Researcher: The target is a WXG100 family type VII secretion target from Streptosporangiales: MPIKHQLLREAAEKEALADTFTRYAKTLAVVFDGIPAQQRGGESYWKGPAAERYQAHAVQLRSQIGNLETGCLATAENLRRRARQLREEAAQAPDPM

The starting binder is an antibody Fv: VH: QVQLQQSDAELVKPGASVKISCKASGYTFTDYDMHWAKQKPEQGLEWIGYIRPHGGGIKYNEKFKGKATLTADKSSSTAYMQLNSLTSEDSAVYFCKRFALDHWGQGTTLTVSS VL: DIQMTQSPASLSVSVGETVTITCRASENVYNSVAWYQQKQGKSPQLLVYAASNLLDGVPSRFSGSGSGTQYSLKINSLQSEDFGSYYCQHHLFSPVTFGGGTRLEIK

This is the structural model for those sequences.
Amino acid sequence: MPIKHQLLREAAEKEALADTFTRYAKTLAVVFDGIPAQQRGGESYWKGPAAERYQAHAVQLRSQIGNLETGCLATAENLRRRARQLREEAAQAPDPM
Amino acid sequence: QVQLQQSDAELVKPGASVKISCKASGYTFTDYDMHWAKQKPEQGLEWIGYIRPHGGGIKYNEKFKGKATLTADKSSSTAYMQLNSLTSEDSAVYFCKRFALDHWGQGTTLTVSS
Amino acid sequence: DIQMTQSPASLSVSVGETVTITCRASENVYNSVAWYQQKQGKSPQLLVYAASNLLDGVPSRFSGSGSGTQYSLKINSLQSEDFGSYYCQHHLFSPVTFGGGTRLEIK
Repeated sequence: MPIKHQLLREAAEKEALADTFTRYAKTLAVVFDGIPAQQRGGESYWKGPAAERYQAHAVQLRSQIGNLETGCLATAENLRRRARQLREEAAQAPDPM
Repeated sequence: QVQLQQSDAELVKPGASVKISCKASGYTFTDYDMHWAKQKPEQGLEWIGYIRPHGGGIKYNEKFKGKATLTADKSSSTAYMQLNSLTSEDSAVYFCKRFALDHWGQGTTLTVSS
Repeated sequence: DIQMTQSPASLSVSVGETVTITCRASENVYNSVAWYQQKQGKSPQLLVYAASNLLDGVPSRFSGSGSGTQYSLKINSLQSEDFGSYYCQHHLFSPVTFGGGTRLEIK
């Protein structure tokens, strides 16, 4: 029964990869929360040209991390959808017995 | 399939409190933040806050601090939002939403009538 | 707070037309913008994330674009199922804020 077994193996591999991307997204969420960025015009005890430059870089980094987190979750959702399709196809495959 | 099933519509008097539930299924509850939003009839959406069911924290829109309290029960895969000291301004549809993609609860209509 | 000013508030169009909805952020949101569609009586549905990434399963006639403070959702060759309300949202800082919405109606 190579076709049914192959489909189930592929589904399991996609599910495992989806779990990996979900774990990456969880790590990125923690990093996102830890970036000490403030909205433009927000209060800070550090002010001046160097502080403004740091804040601009931190905001840009925060946005990049947030967009990457969302991308990882989108990839995981796509992989899980494909795994479900493979499992549905496997359920329709003929048994060797 | 990912599903977020919210509790039924509520009709309450001013000054009361209400607790809206959002039961998650079809995924690992602790892997995703749960967001809450308010939508008044024929108006826009307002973000209330989120909770990380794995213990990573809670974040509120400052507008809703003191009004809303977010909790989660990992054993039942259920997120909760309690709304206190209700007024007619709290009448709205409330949604739970799994971050970051397209998984919303069906909405819970809250009516606060004098 | 970062405000999202969405226009137009409503639009009456025919099937087959091309529609553009715009959203202006009060400050740079670095493409941390999402677009949602909401049918009456239903929950919102995500169309676009990170300004221009179309969610898998969303028809290719939808596209998002923009940078800085100016963002757009474009619908080419409008279909009957596209009528409803549309919202932009930023996710850069707390609080998350939405645009006021665009109601898209059949002409």

Where does it sit?

Modeller: On a largely helical face, where the target's hydrophobic Val59 and Leu73 lie among polar Ser63, Asn67 and Thr70 and charged Lys26, Asp33, Glu77 and Arg81. Numbering runs sequentially along each chain, without an antibody scheme. All structures and binding effects here are predicted, and none is measured.

Researcher: What comes of heavy-chain aspartate 31 to arginine with light-chain serine 94 to threonine?

Modeller: Asp31 touches target Thr22 and forms a salt bridge with Lys26; Ser94's backbone hydrogen-bonds to target Gln39. The variant ranks about level, so the start remains the incumbent. Both bonds disappear, suggesting neither is essential.

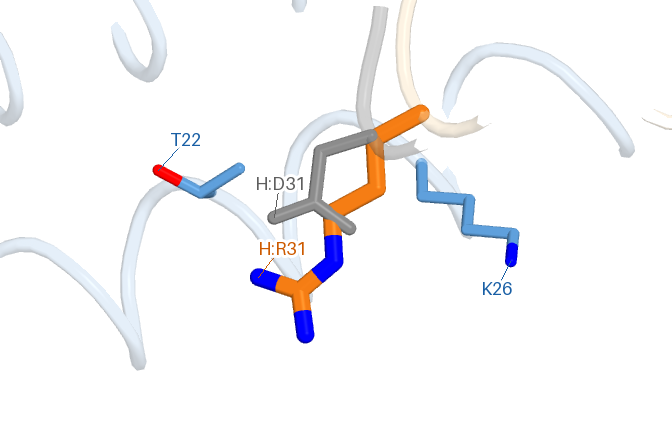
Heavy-chain aspartate 31 to arginine near target Thr22 and Lys26, with the old side chain gray, the new orange and the target blue. These views use one predicted model apiece and draw its polar contacts as dashes; the text goes by what most predictions agree on, which may be fewer bonds.

Researcher: And heavy-chain alanine 100 to proline with light-chain leucine 92 to isoleucine?

Modeller: Ala100 rests against target Thr70; Leu92 meets target Ser63 and bonds through its backbone to Arg62. The round is roughly a tie, and neither is kept. Pro100 adds target Leu73 and Ile92 adds target Val59, perhaps offset by heavy-chain Phe99 losing its packing.

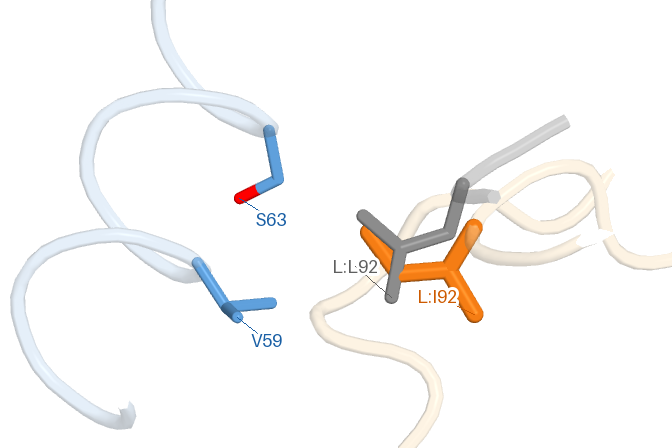
Light-chain leucine 92 to isoleucine beside target Val59 and Ser63.

Researcher: What about heavy-chain histidine 54 to phenylalanine with alanine 100 to proline?

Modeller: His54 has no lasting contact, while Ala100 touches target Thr70. This pair ranks higher and becomes the incumbent. Phe54 lies against target Lys26 and Ala29, and Pro100 again reaches target Leu73. An aromatic ring covering lysine's hydrocarbon stem plausibly helps, though neither substitution is tested alone.

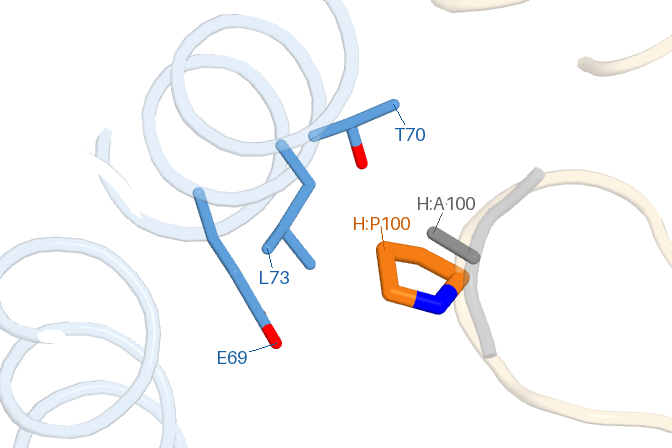
Heavy-chain alanine 100 to proline beside target Glu69, Thr70 and Leu73.

Researcher: Light-chain serine 32 to leucine with phenylalanine 93 to tyrosine?

Modeller: Ser32 grazes target Ser63 and Asn67; Phe93 contacts target Ala37, Gln38, Val59 and Arg62. The ranking hardly moves, and the incumbent stays. Leu32 packs more broadly and Tyr93 adds target Gln39, but losses elsewhere in the light chain may cancel this.

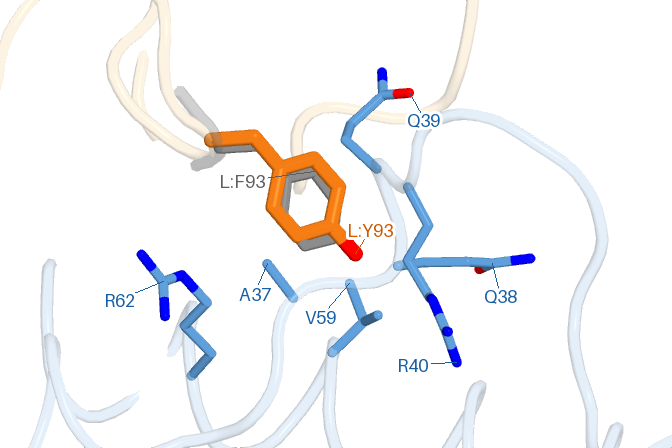
Light-chain phenylalanine 93 to tyrosine among target Ala37, Gln39, Val59 and Arg62.

Researcher: How does heavy-chain tyrosine 32 to aspartate fare with light-chain tyrosine 49 to arginine?

Modeller: Tyr32 covers target Leu73, and framework Tyr49 covers target Thr70 and Ala74. The pair is far inferior by the score and is dropped. No reliable pose emerges, but charged groups probably suit this fairly nonpolar patch less than aromatic rings do.

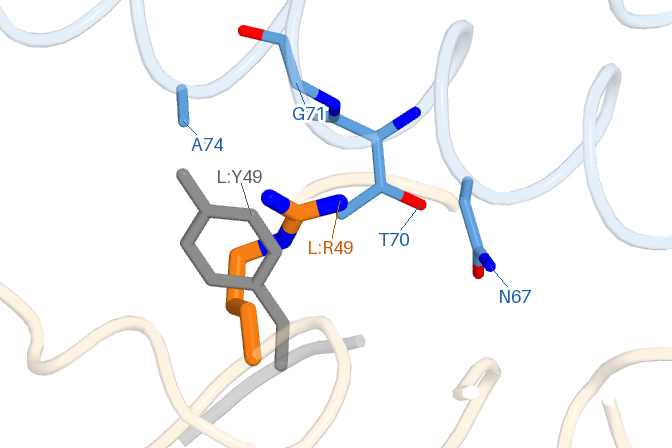
Light-chain tyrosine 49 to arginine, overlaid on the earlier pose, near target Thr70 and Ala74.

Researcher: And light-chain tyrosine 30 to glycine with alanine 50 to glutamine?

Modeller: Tyr30 lies along target Val59, Gln60 and Ser63, and its backbone bonds to target Asn67, which Ala50 also touches. The variant outperforms in silico, and both substitutions carry forward. Gly30's backbone bonds to target Ser63, Gln50 retains target Asn67, and light-chain Leu92 gains packing against target Arg62. Removing the ring may let the loops settle closer.

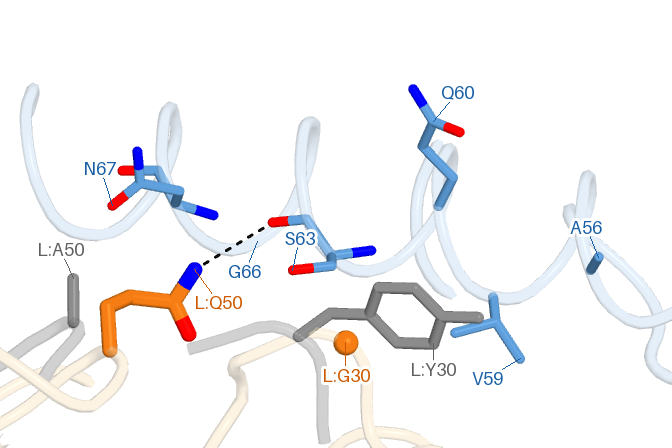
Light-chain tyrosine 30 to glycine and alanine 50 to glutamine near target Val59, Ser63 and Asn67.

Researcher: Heavy-chain arginine 52 to tryptophan, plus light-chain valine 29 to tryptophan and glutamine 50 to asparagine?

Modeller: Arg52 touches target Ala29 and pairs with target Asp33; Val29 brushes target Val59, and Gln50 meets target Asn67. The set is predicted to destabilize the complex greatly and is discarded. Its placement is uncertain, so the lost charge pair and two bulky rings are only suspects.

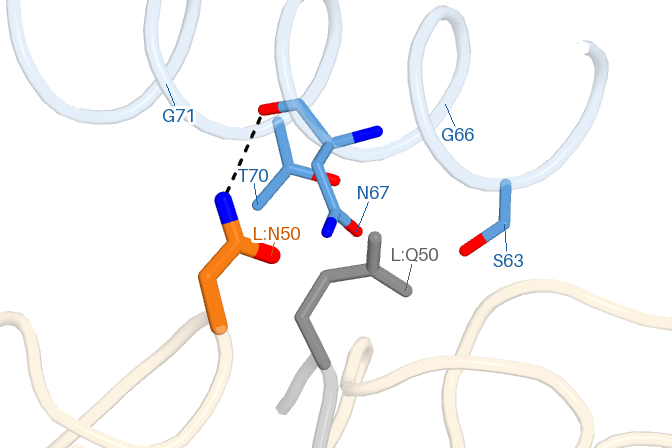
Light-chain glutamine 50 to asparagine near target Asn67 and Thr70.

Researcher: What of heavy-chain aspartate 33 to glutamine with light-chain valine 33 to leucine?

Modeller: The aspartate sits near target Glu69, a like charge; the valine has no stable contact. The variant ranks lower and is set aside. Neither new residue engages the target, while heavy-chain Thr30 loses its bond to target Lys26 and Phe54 leaves target Ala29. Shifted loops may outweigh any relief of repulsion.

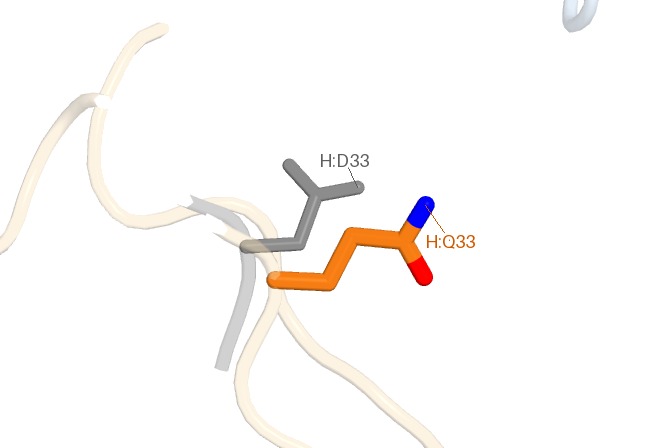
Heavy-chain aspartate 33 to glutamine, with no target residue close enough to draw.

Researcher: Light-chain histidine 91 to leucine with phenylalanine 93 to serine?

Modeller: His91 skims target Phe32, and Phe93 spans target Ala37, Val59 and Arg62. This underperforms in silico, so the incumbent holds. Leu91 remains marginal, and Ser93 only grazes target Arg62. Serine is probably too small to replace the ring's packing.

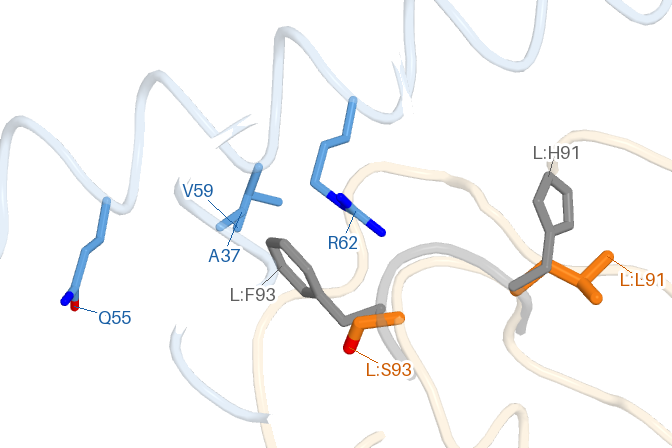
Light-chain phenylalanine 93 to serine and histidine 91 to leucine, with target Ala37, Val59 and Arg62.

Researcher: How about heavy-chain proline 100 to histidine, with light-chain glycine 30 to serine and aspartate 56 to phenylalanine?

Modeller: Pro100 nestles against target Glu69, Thr70 and Leu73; Gly30 bonds to target Ser63; Asp56 forms a salt bridge with target Arg81. The trio is inferior by the score and is not kept. Ser30 preserves the backbone bond, but His100 loses target Thr70 and Phe56 trades the bridge for packing. Either loss could matter.

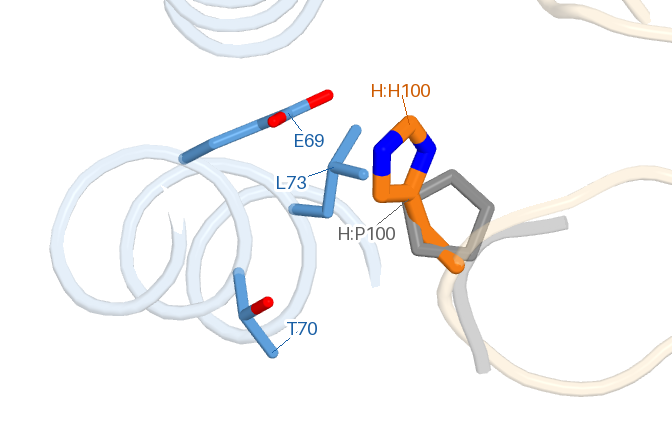
Heavy-chain proline 100 to histidine beside target Glu69, Thr70 and Leu73.

Researcher: Heavy-chain arginine 52 to isoleucine with light-chain glutamine 50 to leucine?

Modeller: Arg52 engages target Ala29 and Asp33, and Gln50 touches target Asn67. The pair ranks far lower and is rejected. Leu50 adds target Thr70, but Ile52 puts hydrocarbon against target Asp33. Leaving that carboxylate without its positive partner is the likely cost.

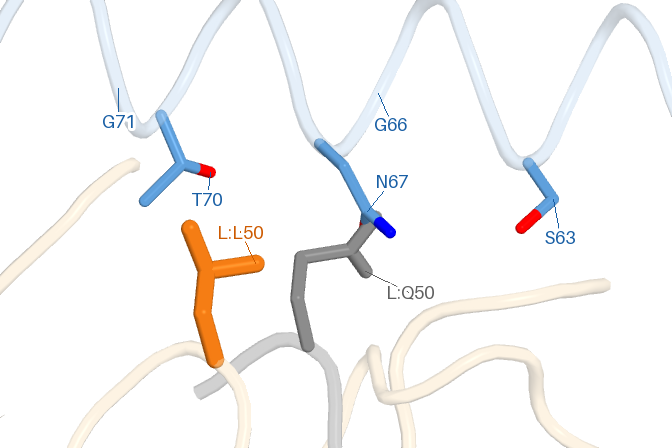
Light-chain glutamine 50 to leucine near target Asn67 and Thr70.

Researcher: And heavy-chain proline 100 to threonine with light-chain glycine 30 to serine?

Modeller: Pro100 contacts target Glu69, Thr70 and Leu73, and Gly30 bonds to target Ser63. The pair is predicted to destabilize the complex, so the incumbent stays. Ser30 keeps its bond, but Thr100 loses target Glu69 and neighboring Leu101 loses target Thr70. Proline's rigidity or glycine's freedom may help shape these loops.

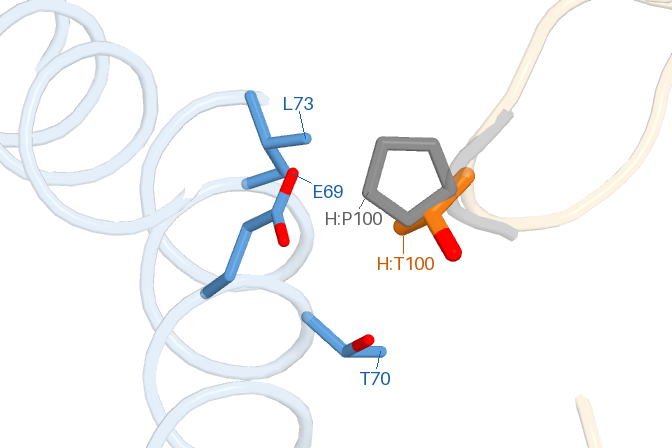
Heavy-chain proline 100 to threonine beside target Glu69, Thr70 and Leu73.

Researcher: Light-chain asparagine 31 to threonine, leucine 92 to isoleucine and valine 96 to tyrosine?

Modeller: Asn31 brushes target Ser63, Leu92 meets target Val59, Arg62 and Ser63, and Val96 has no consistent partner. The set is superior by the score and becomes the incumbent. Ile92 keeps those contacts, and Tyr96 lightly touches target Phe32 and Arg62. Light-chain Thr31 and Ser32 replace Gly30 in bonding to target Ser63, while light-chain Asn53 bonds to target Asn67. This richer network may explain the gain, though no single substitution earns the credit.

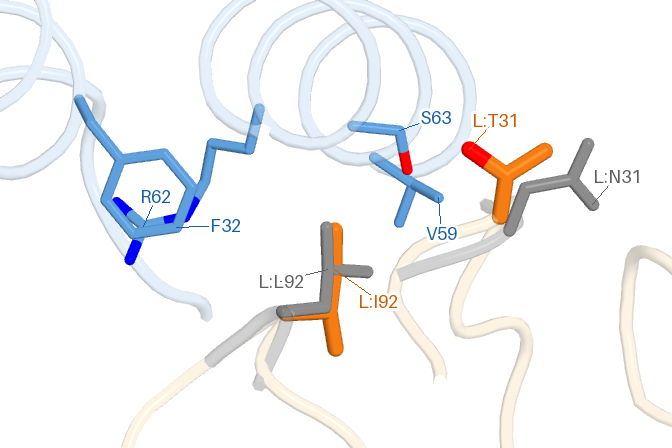
Light-chain leucine 92 to isoleucine and asparagine 31 to threonine near target Val59, Arg62 and Ser63.

Researcher: What about light-chain glutamate 27 to leucine, glycine 30 to arginine and isoleucine 92 to tryptophan?

Modeller: Glu27 grazes target Gln55, Gly30 skims target Val59 and Ser63, and Ile92 sits against target Val59, Arg62 and Ser63. The variant underperforms severely in silico and is discarded. There is no trustworthy pose, but two much larger side chains could crowd the helix.

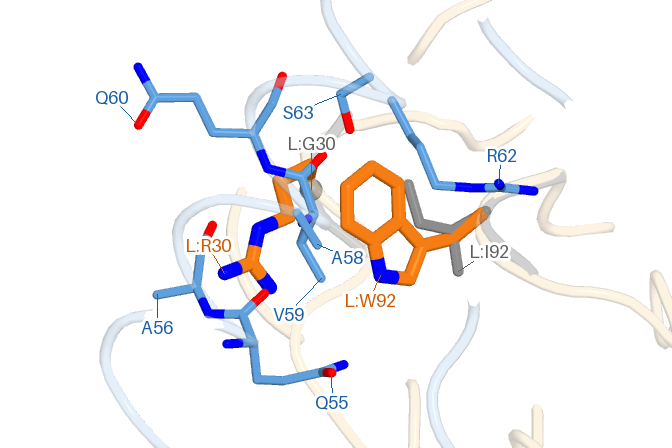
Light-chain isoleucine 92 to tryptophan and glycine 30 to arginine, overlaid on the earlier pose, near target Val59, Arg62 and Ser63.

Researcher: Heavy-chain proline 100 to leucine, with light-chain glutamate 27 to glutamine and aspartate 56 to glycine?

Modeller: Pro100 covers target Glu69, Thr70 and Leu73, Glu27 brushes target Gln55, and Asp56 pairs with target Arg81. This ranks lower and is dropped. Leu100 retains only target Thr70, adjacent Leu101 loses packing, and Gly56 forfeits the salt bridge. Both regions may contribute.

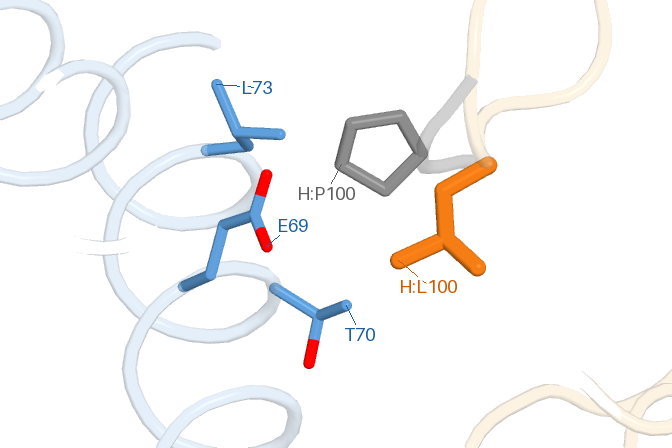
Heavy-chain proline 100 to leucine beside target Glu69, Thr70 and Leu73.

Researcher: And light-chain asparagine 28 to valine, valine 29 to tyrosine and isoleucine 92 to valine?

Modeller: Asn28 rests on target Val59, Val29 grazes target Val59 and Ser63, and Ile92 contacts both plus target Arg62. The set is far inferior by the score, and the incumbent holds. Tyr29's backbone bonds to target Ser63 and new bonds reach target Asn67, yet Val28 and Val92 pack less. Thinner packing or tyrosine's bulk may outweigh those bonds.

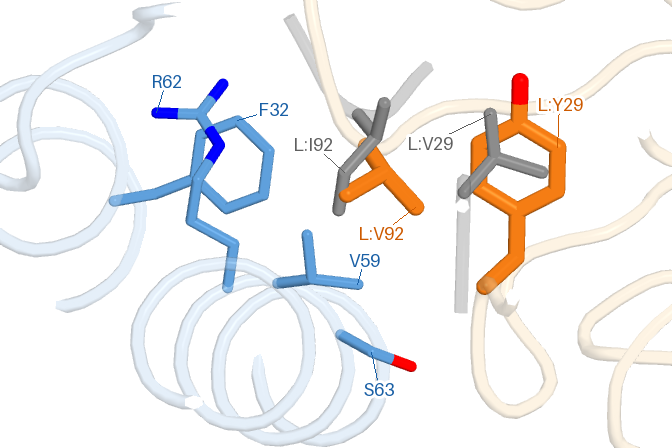
Light-chain isoleucine 92 to valine and valine 29 to tyrosine near target Val59, Arg62 and Ser63.

Researcher: Light-chain serine 32 to leucine with glutamine 50 to alanine?

Modeller: Ser32 hydrogen-bonds to target Ser63, and Gln50 lies against target Asn67. The variant ranks about equal and is not adopted. Leu32 contacts target Phe32, Ser63, Gly66 and Asn67, while Ala50 scarcely reaches that asparagine. Gains and losses seem to balance.

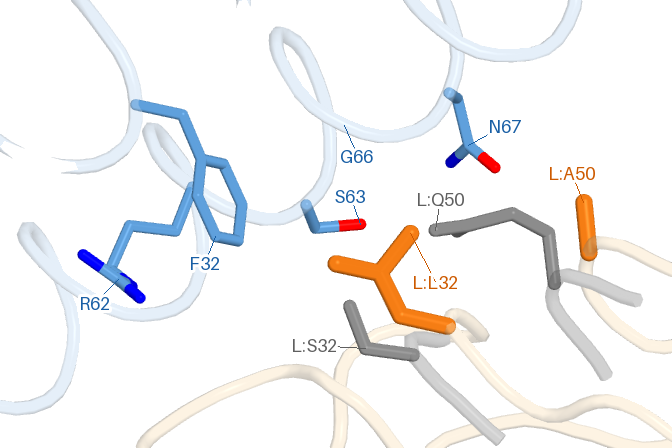
Light-chain serine 32 to leucine and glutamine 50 to alanine near target Phe32, Ser63 and Asn67.

Researcher: Which design is best overall?

Modeller: The incumbent from round thirteen, carrying heavy-chain Phe54 and Pro100 and light-chain Gly30, Thr31, Gln50, Ile92 and Tyr96. It ranks far higher than the start, with moderate confidence in its predicted interface: VH: QVQLQQSDAELVKPGASVKISCKASGYTFTDYDMHWAKQKPEQGLEWIGYIRPFGGGIKYNEKFKGKATLTADKSSSTAYMQLNSLTSEDSAVYFCKRFPLDHWGQGTTLTVSS VL: DIQMTQSPASLSVSVGETVTITCRASENVGTSVAWYQQKQGKSPQLLVYQASNLLDGVPSRFSGSGSGTQYSLKINSLQSEDFGSYYCQHHIFSPYTFGGGTRLEIK

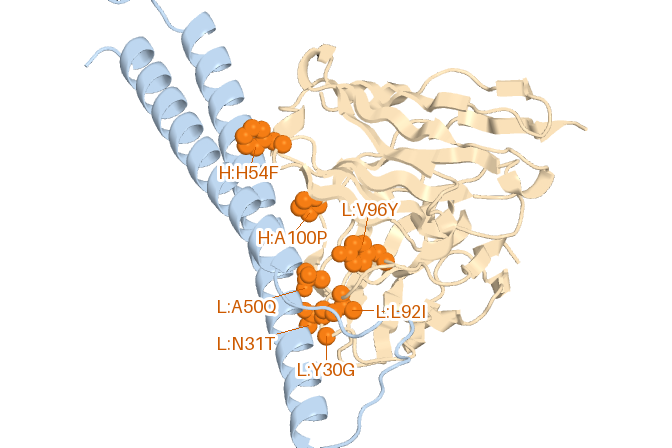
The whole final complex, target pale blue and binder pale orange, with side chains that differ from the start as orange spheres.

Researcher: What does this target want from a binder?

Modeller: The predictions favor matched charges: heavy-chain Arg52 facing target Asp33, and light-chain Asp56 facing target Arg81. Heavy-chain Arg98 also pairs with target Glu77, though it is never varied.

Around target Thr70, Leu73 and Ala74, they favor rings and nonpolar side chains: heavy-chain Tyr32, Pro100 and Leu101, and light-chain Tyr49. Heavy-chain Phe54 covers target Lys26. Target Val59 and Arg62 suit an aromatic at light-chain 93 and leucine or isoleucine at 92, while target Ser63 suits a compact, hydrogen-bonding light-chain loop of Gly30, Thr31 and Ser32.

Because substitutions come in groups, these preferences are inferences. The predictions argue against removing the bridges to target Asp33 and Arg81, putting charges in place of those two tyrosines, replacing heavy-chain Pro100, shrinking light-chain 93, or crowding light-chain 29, 30 and 92 with large side chains.